# Editing a minibinder against an actinomycete protein tyrosine phosphatase

Target phosphatase: MAVVGELHVSFVCTGNICRSPMAEKIFAMHLSRAGLADRVRVSSAGTGAWHVGDDADTRTTATLRKYGYTTGHIAAALGADHRDADLLIALDTSHERELARLGVPSDRRRLLRSFHPAADGPDVPDPYYGDTADFELVRDQIEAAMPGLLDWVRDALGLPAQPPDPLLDRRI

Starting binder: MSERQLRRMVEDMEEALAHVDEEEASPEEREFIAEFFRKARENPGGITDEDVERAKRYFEKYTSDPNFKPPFLA

A model of the two together, with the target as the first chain:
């Protein structure tokens, strides 16, 4: 049996406990719903190593559970595997700058919010010193980027543009 | 970020100073961090997002204690 993963997409924030684990789990669900989960590997990592081996922040986990995403995350630092991803998605401009400093070519790094044309700014703010509403805002900003990111995935896989909402919306 | 959230972050950064090898920082970097803390105490409304990011980079570069986890680098 061959292992098939035609694309690797990796989300990057500072500690890999709040923002990028949430993005990873949200995107994994969108891939599953689109029938693409076996073609795209998703990971996440931190620009720093301070939290390596820790679970995601309990508030990230709580937000993921509240909205029905999968959970279970162990923080990792950016390694060669992540840097070799087909696309690295930075949660904010500081993460994107660090990816550039590490030599990731510009055609393999994007800000998350660049996939949301109507975004009111470039960054997903760090929720660490915030409350539940700040973590839910992070979730909402990530969700808003998912349609554009899925379009990118389809284009990278050579798939046709998504037709009008397929099976699920035809049954409404 | 709210002034309350900034104050909590700055308190954590102040504690983190005990774990920084400041001799490794340039005079310019040390001057920046001193002014950052002075501004946070005296005029927190003047602290910009860029100031916060520069302060975080200082701790990323110069935190020397392998057992210390700066909470503001989450």
């Amino acid at each position: 049996m061959a292992v098939v993963g035609e694309l690797h997409v990796s989300f990057v924030c500072t500690g890999n406990i709040c923002r990028s684990p949430m993005a990873e789990k949200i995107f994994a669900m969108h891939l599953s719903r689109a029938g693409l989960a076996d073609r795209v590997r998703v990971s996440s990592a931190g620009t720093g190593a301070w939290h390596v081996g820790d679970d995601a922040d309990t508030r990230t986990t709580a937000t993921l559970r509240k909205y029905g995403y999968t959970t279970g995350h162990i923080a990792a630092a950016l390694g060669a595997d992540h840097r070799d991803a087909d696309l690295l998605i930075a949660l904010d401009t500081s993460h994107e700058r660090e990816l550039a400093r590490l030599g990731v070519p510009s055609d393999r790094r994007r800000l998350l919010r660049s996939f949301h044309p109507a975004a009111d700014g470039p960054d997903v703010p760090d929720p660490y010193y915030g409350d539940t509403a700040d973590f839910e805002l992070v979730r909402d900003q990530i969700e808003a980027a998912m349609p554009g990111l899925l379009d990118w995935v389809r284009d990278a896989l050579g798939l046709p543009a998504q037709p009008p909402d397929p099976l699920l919306d035809r049954r409404i | 970020m709210s002034e309350r959230q900034l104050r909590r972050m700055v308190e954590d950064m102040e504690e983190a100073l005990a774990h920084v090898d400041e001799e490794e920082a340039s005079p310019e970097e040390r001057e920046f961090i001193a002014e950052f803390f002075r501004k946070a105490r005296e005029n927190p409304g003047g602290i910009t997002d860029e100031d916060v990011e520069r302060a975080k980079r200082y701790f990323e570069k110069y935190t020397s204690d392998p057992n210390f986890k700066p909470p503001f680098l989450a």

All structures and changes in binding described here were computed, and none was measured.

1. With A16G and A74V, predicted binding tightened. The binder's C-terminal residue kept its backbone hydrogen bond to target G15 and its packing against I17 and Y128, and as valine it also reached C18 and H51. Binder P70 and L73 gained backbone hydrogen bonds to H51, although K69 left target W50 and L73 left T14. Position 16, in helix 1, had no lasting contact either way, so a better-seated tail is the likelier explanation. Both edits were kept.

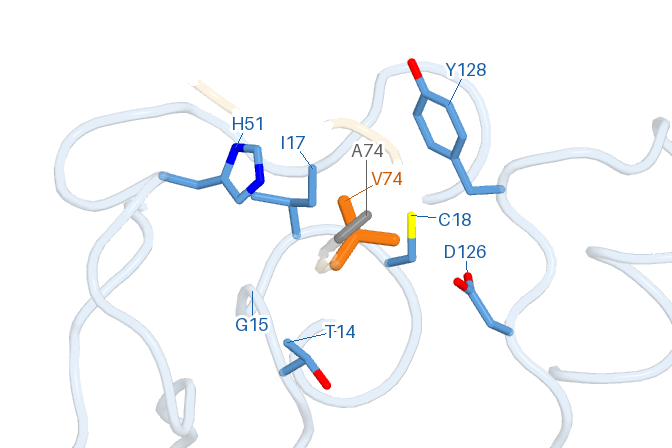
A74V near target G15, I17, C18, H51 and Y128, with the old side chain gray, the new one orange and the target blue. The close-ups each come from a single predicted structure, whose polar contacts are dashed; some don't hold up in repeat predictions, and the text doesn't count them.

2. For R57E and T63L, the calculation predicted much weaker binding. R57, in helix 3, had sat near the like-charged target R97, and loop residue T63 had grazed target W50. Reversing the charge looked sensible, but the mutant could not be placed reliably, leaving no new contacts to interpret.

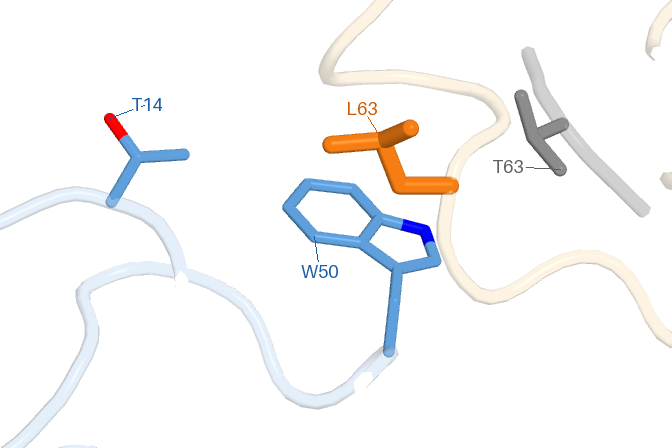
T63L overlaid on the earlier design's pose, beside target T14 and W50.

3. Prediction put E60V with L73V far below the best design so far. Position 60, in helix 3, lost its packing on target W50, and V73 only brushed W50 and T14. The hydrogen bonds from binder residues 70 and 73 to target H51 also went. Valine may have been too short at either site.

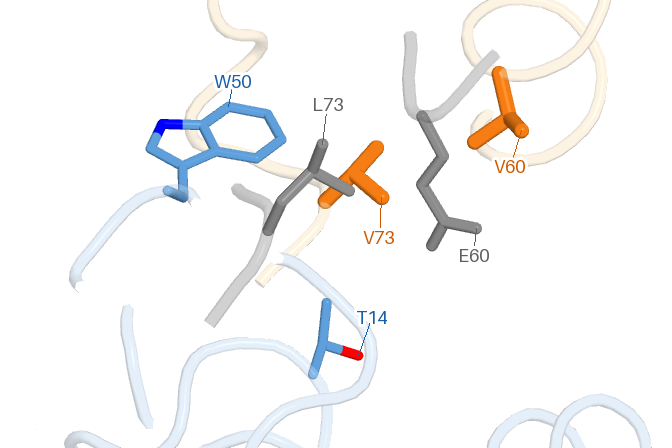
L73V and E60V with target T14 and W50.

4. M9G with K69R was expected to weaken engagement sharply. M9, in helix 1, had packed against target Y129, and loop residue K69 had formed a salt bridge with target D54. Glycine removes a packing surface and can loosen a helix, whereas arginine keeps the charge, but without a dependable pose neither could be singled out.

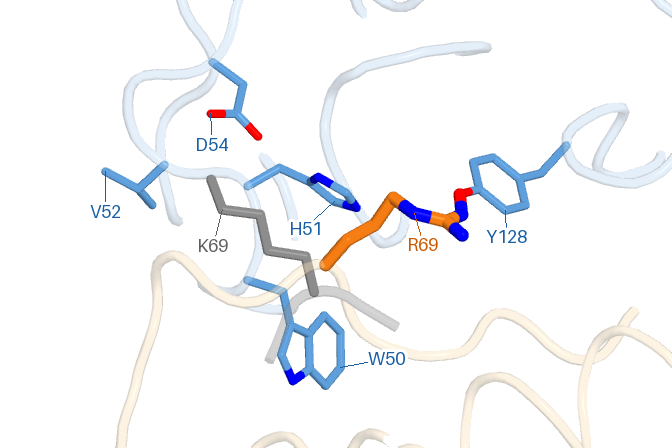
K69R near target W50, H51, V52, D54 and Y128.

5. Computed binding fell steeply with E53D and F68I. Position 53, in helix 3, lost a faint contact with target S94, while loop position 68 still skimmed target W50. Binder P70 lost its hydrogen bond to H51, hinting at a shifted tail, but these small changes hardly explained the drop.

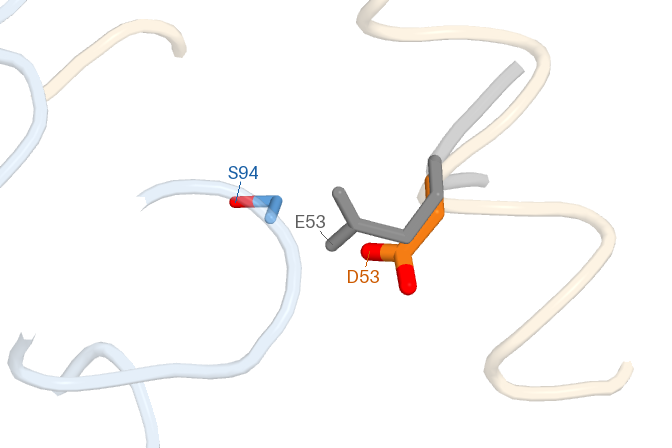
E53D beside target S94.

6. The D12E and E60I mutant ranked well below the best design so far in predicted binding. E12, in helix 1, preserved the hydrogen bond and packing with target Y129, and binder E53 gained a hydrogen bond to S94 while approaching the like-charged D92. However, I60 scarcely reached target W50, and the bond from P70 to H51 disappeared. As with valine, a β-branched residue at 60 may have fitted poorly.

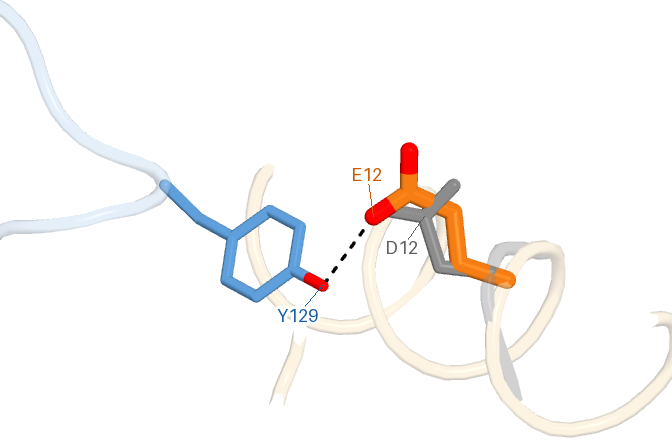
D12E beside target Y129.

7. With R8K and L73F, binding was expected to be far weaker. K8, in helix 1, still packed on target Y129 but lacked arginine's hydrogen bond to its backbone. F73 retained leucine's contacts with target W50 and H51, yet neighbouring P70 lost its bond to H51. The larger ring may have nudged the tail aside.

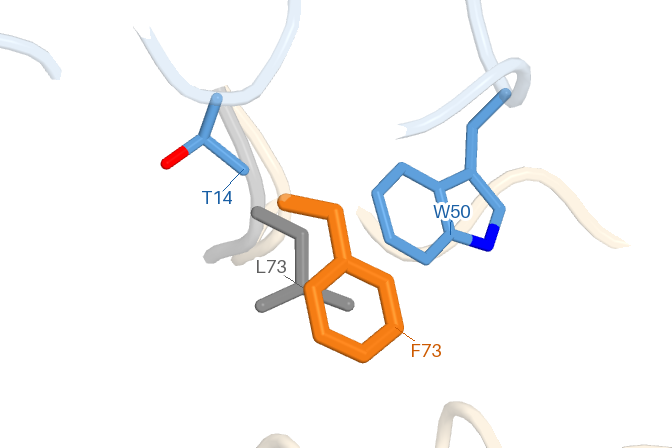
L73F with target T14 and W50.

8. E60A with P70H brought a large loss in modelled binding. A60 still packed on target W50, and binder K69 regained contact with it. H70, though, gave up proline's packing on W50 and the hydrogen bond to H51. Proline's rigid ring probably helped shape the tail, although its contribution was not isolated.

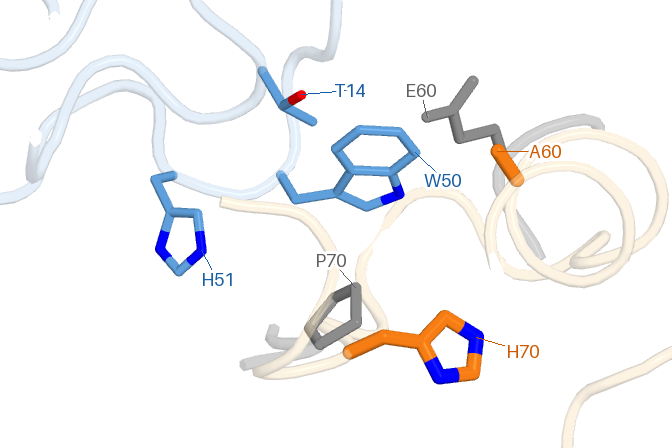
E60A and P70H near target T14, W50 and H51.

9. T63L with F68Y rose above the best design so far in predicted binding. Both loop positions only grazed target W50 before and after, so the contacts did not explain the gain. T63L was evidently tolerable in this pairing, which cast suspicion on R57E in mutant 2. Both edits were carried forward.

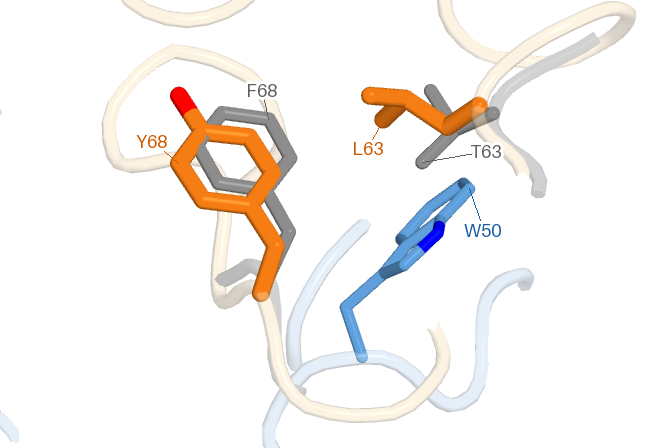
T63L and F68Y beside target W50.

10. For A18K and R57E, expected engagement faded markedly. Position 18, in helix 1, stayed clear of the target. E57 formed no salt bridge with target R97, and binder R8 lost its hydrogen bond to target Y129. Two poor mutants now shared R57E, suggesting that arginine had some other role, perhaps within the binder.

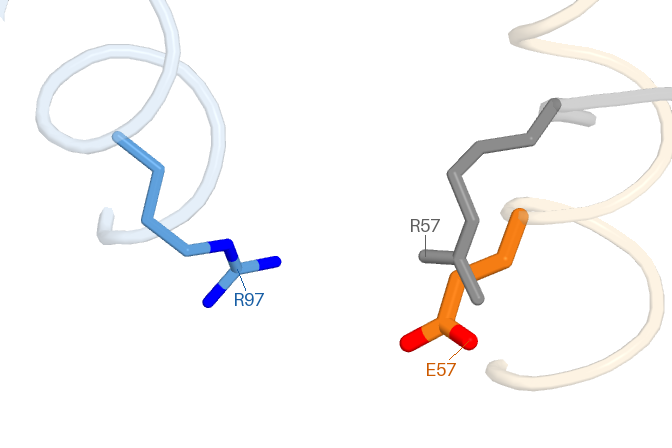
R57E near target R97.

11. K56I with E60D was computed to bind far less well. In helix 3, position 56 lost its slight contact with target D126, and the shorter D60 only grazed target W50. Binder K69 also stopped packing against D54. A new hydrogen bond from binder Q5 to the Y129 backbone apparently did not compensate.

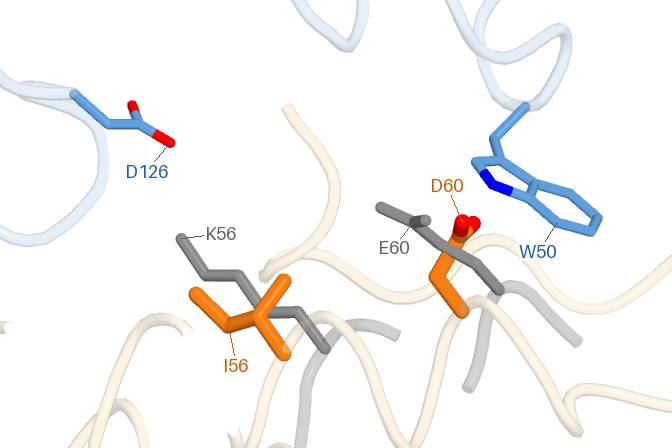
E60D and K56I with target W50 and D126.

12. R8N with P71M moved ahead of the best design so far in predicted binding. N8 kept the packing on target Y129 without the backbone hydrogen bond, so that bond appeared dispensable. In the tail, M71 packed against both target H51 and Y128, where proline had touched only Y128. A flexible nonpolar chain spanning two rings plausibly supplied the gain, though the edits were not separated. Both were kept.

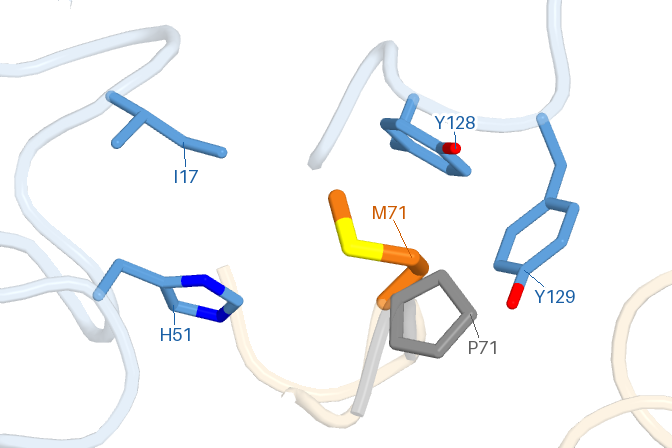
P71M among target I17, H51, Y128 and Y129.

13. D12Y with V74Q was predicted to reduce binding severely, and no trustworthy pose emerged. Tyrosine replaced the carboxylate that had hydrogen-bonded to target Y129, and glutamine put a longer, polar chain where valine had nestled against target I17, H51 and Y128. Either could have dislodged the binder.

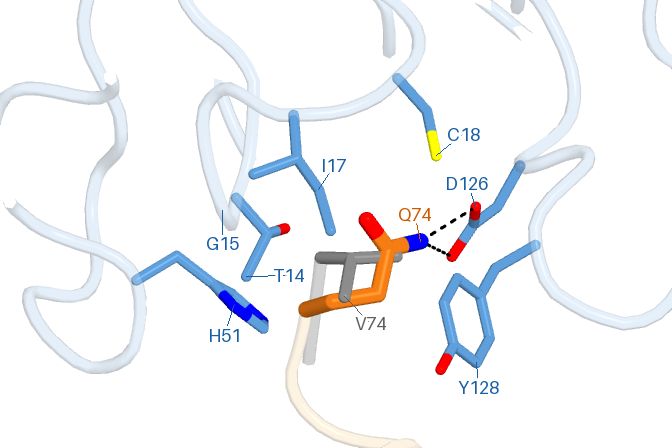
V74Q near target G15, I17, C18, H51 and Y128.

14. Modelled binding was much weaker for M9R with F72W, again with no reliable placement. M9 and tail residue F72 had both packed on target Y129, and F72 had hydrogen-bonded to it through the backbone. Added charge or bulk may have disrupted this snug site.

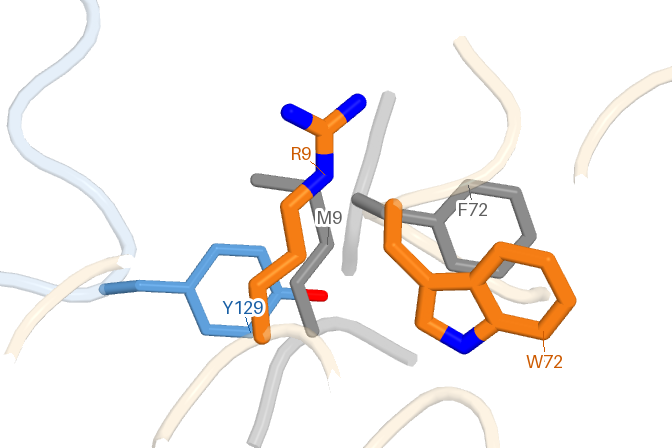
F72W and M9R around target Y129.

15. E60D with L63D fell far short of the best design so far in predicted binding. D60 packed on target W50 this time and D63 still brushed it, so the contacts offered little explanation. An extra carboxylate beside the indole may have been unfavourable.

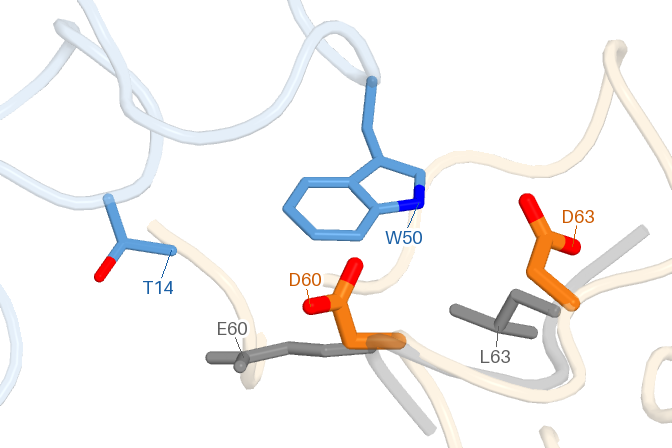
E60D and L63D near target T14 and W50.

The best design overall was mutant 12, carrying R8N, A16G, T63L, F68Y, P71M and A74V. It had a confidently modelled interface and was predicted to bind far better than the starting binder.

Final binder: MSERQLRNMVEDMEEGLAHVDEEEASPEEREFIAEFFRKARENPGGITDEDVERAKRYFEKYLSDPNYKPMFLV

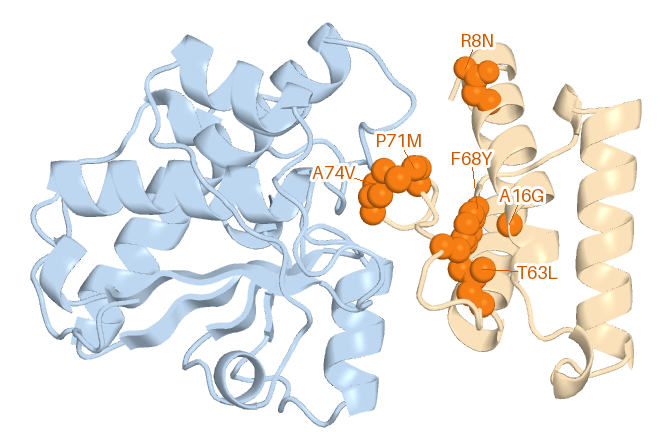
The final complex, with the target pale blue, the binder pale orange and side chains that differ from the start as orange spheres.

For this target, the predictions favoured a nonpolar tail laid across its loops. That meant proline at binder position 70 and leucine at 73 against target W50, methionine at 71 against H51 and Y128, phenylalanine at 72 against Y129, and a compact valine at 74 against I17. Backbone hydrogen bonds to target G15, H51 and Y129 secured the tail. Binder Q5, N8, M9 and D12 surrounded Y129, with D12 supplying a hydrogen bond, while K69 paired with target D54 and E60 rested on W50.

The predictions argued against replacing E60, reversing the charge at 57, resizing L73, or disturbing M9 and the bond from P70 to H51. Because the edits always came in pairs, these remain inferences about individual positions.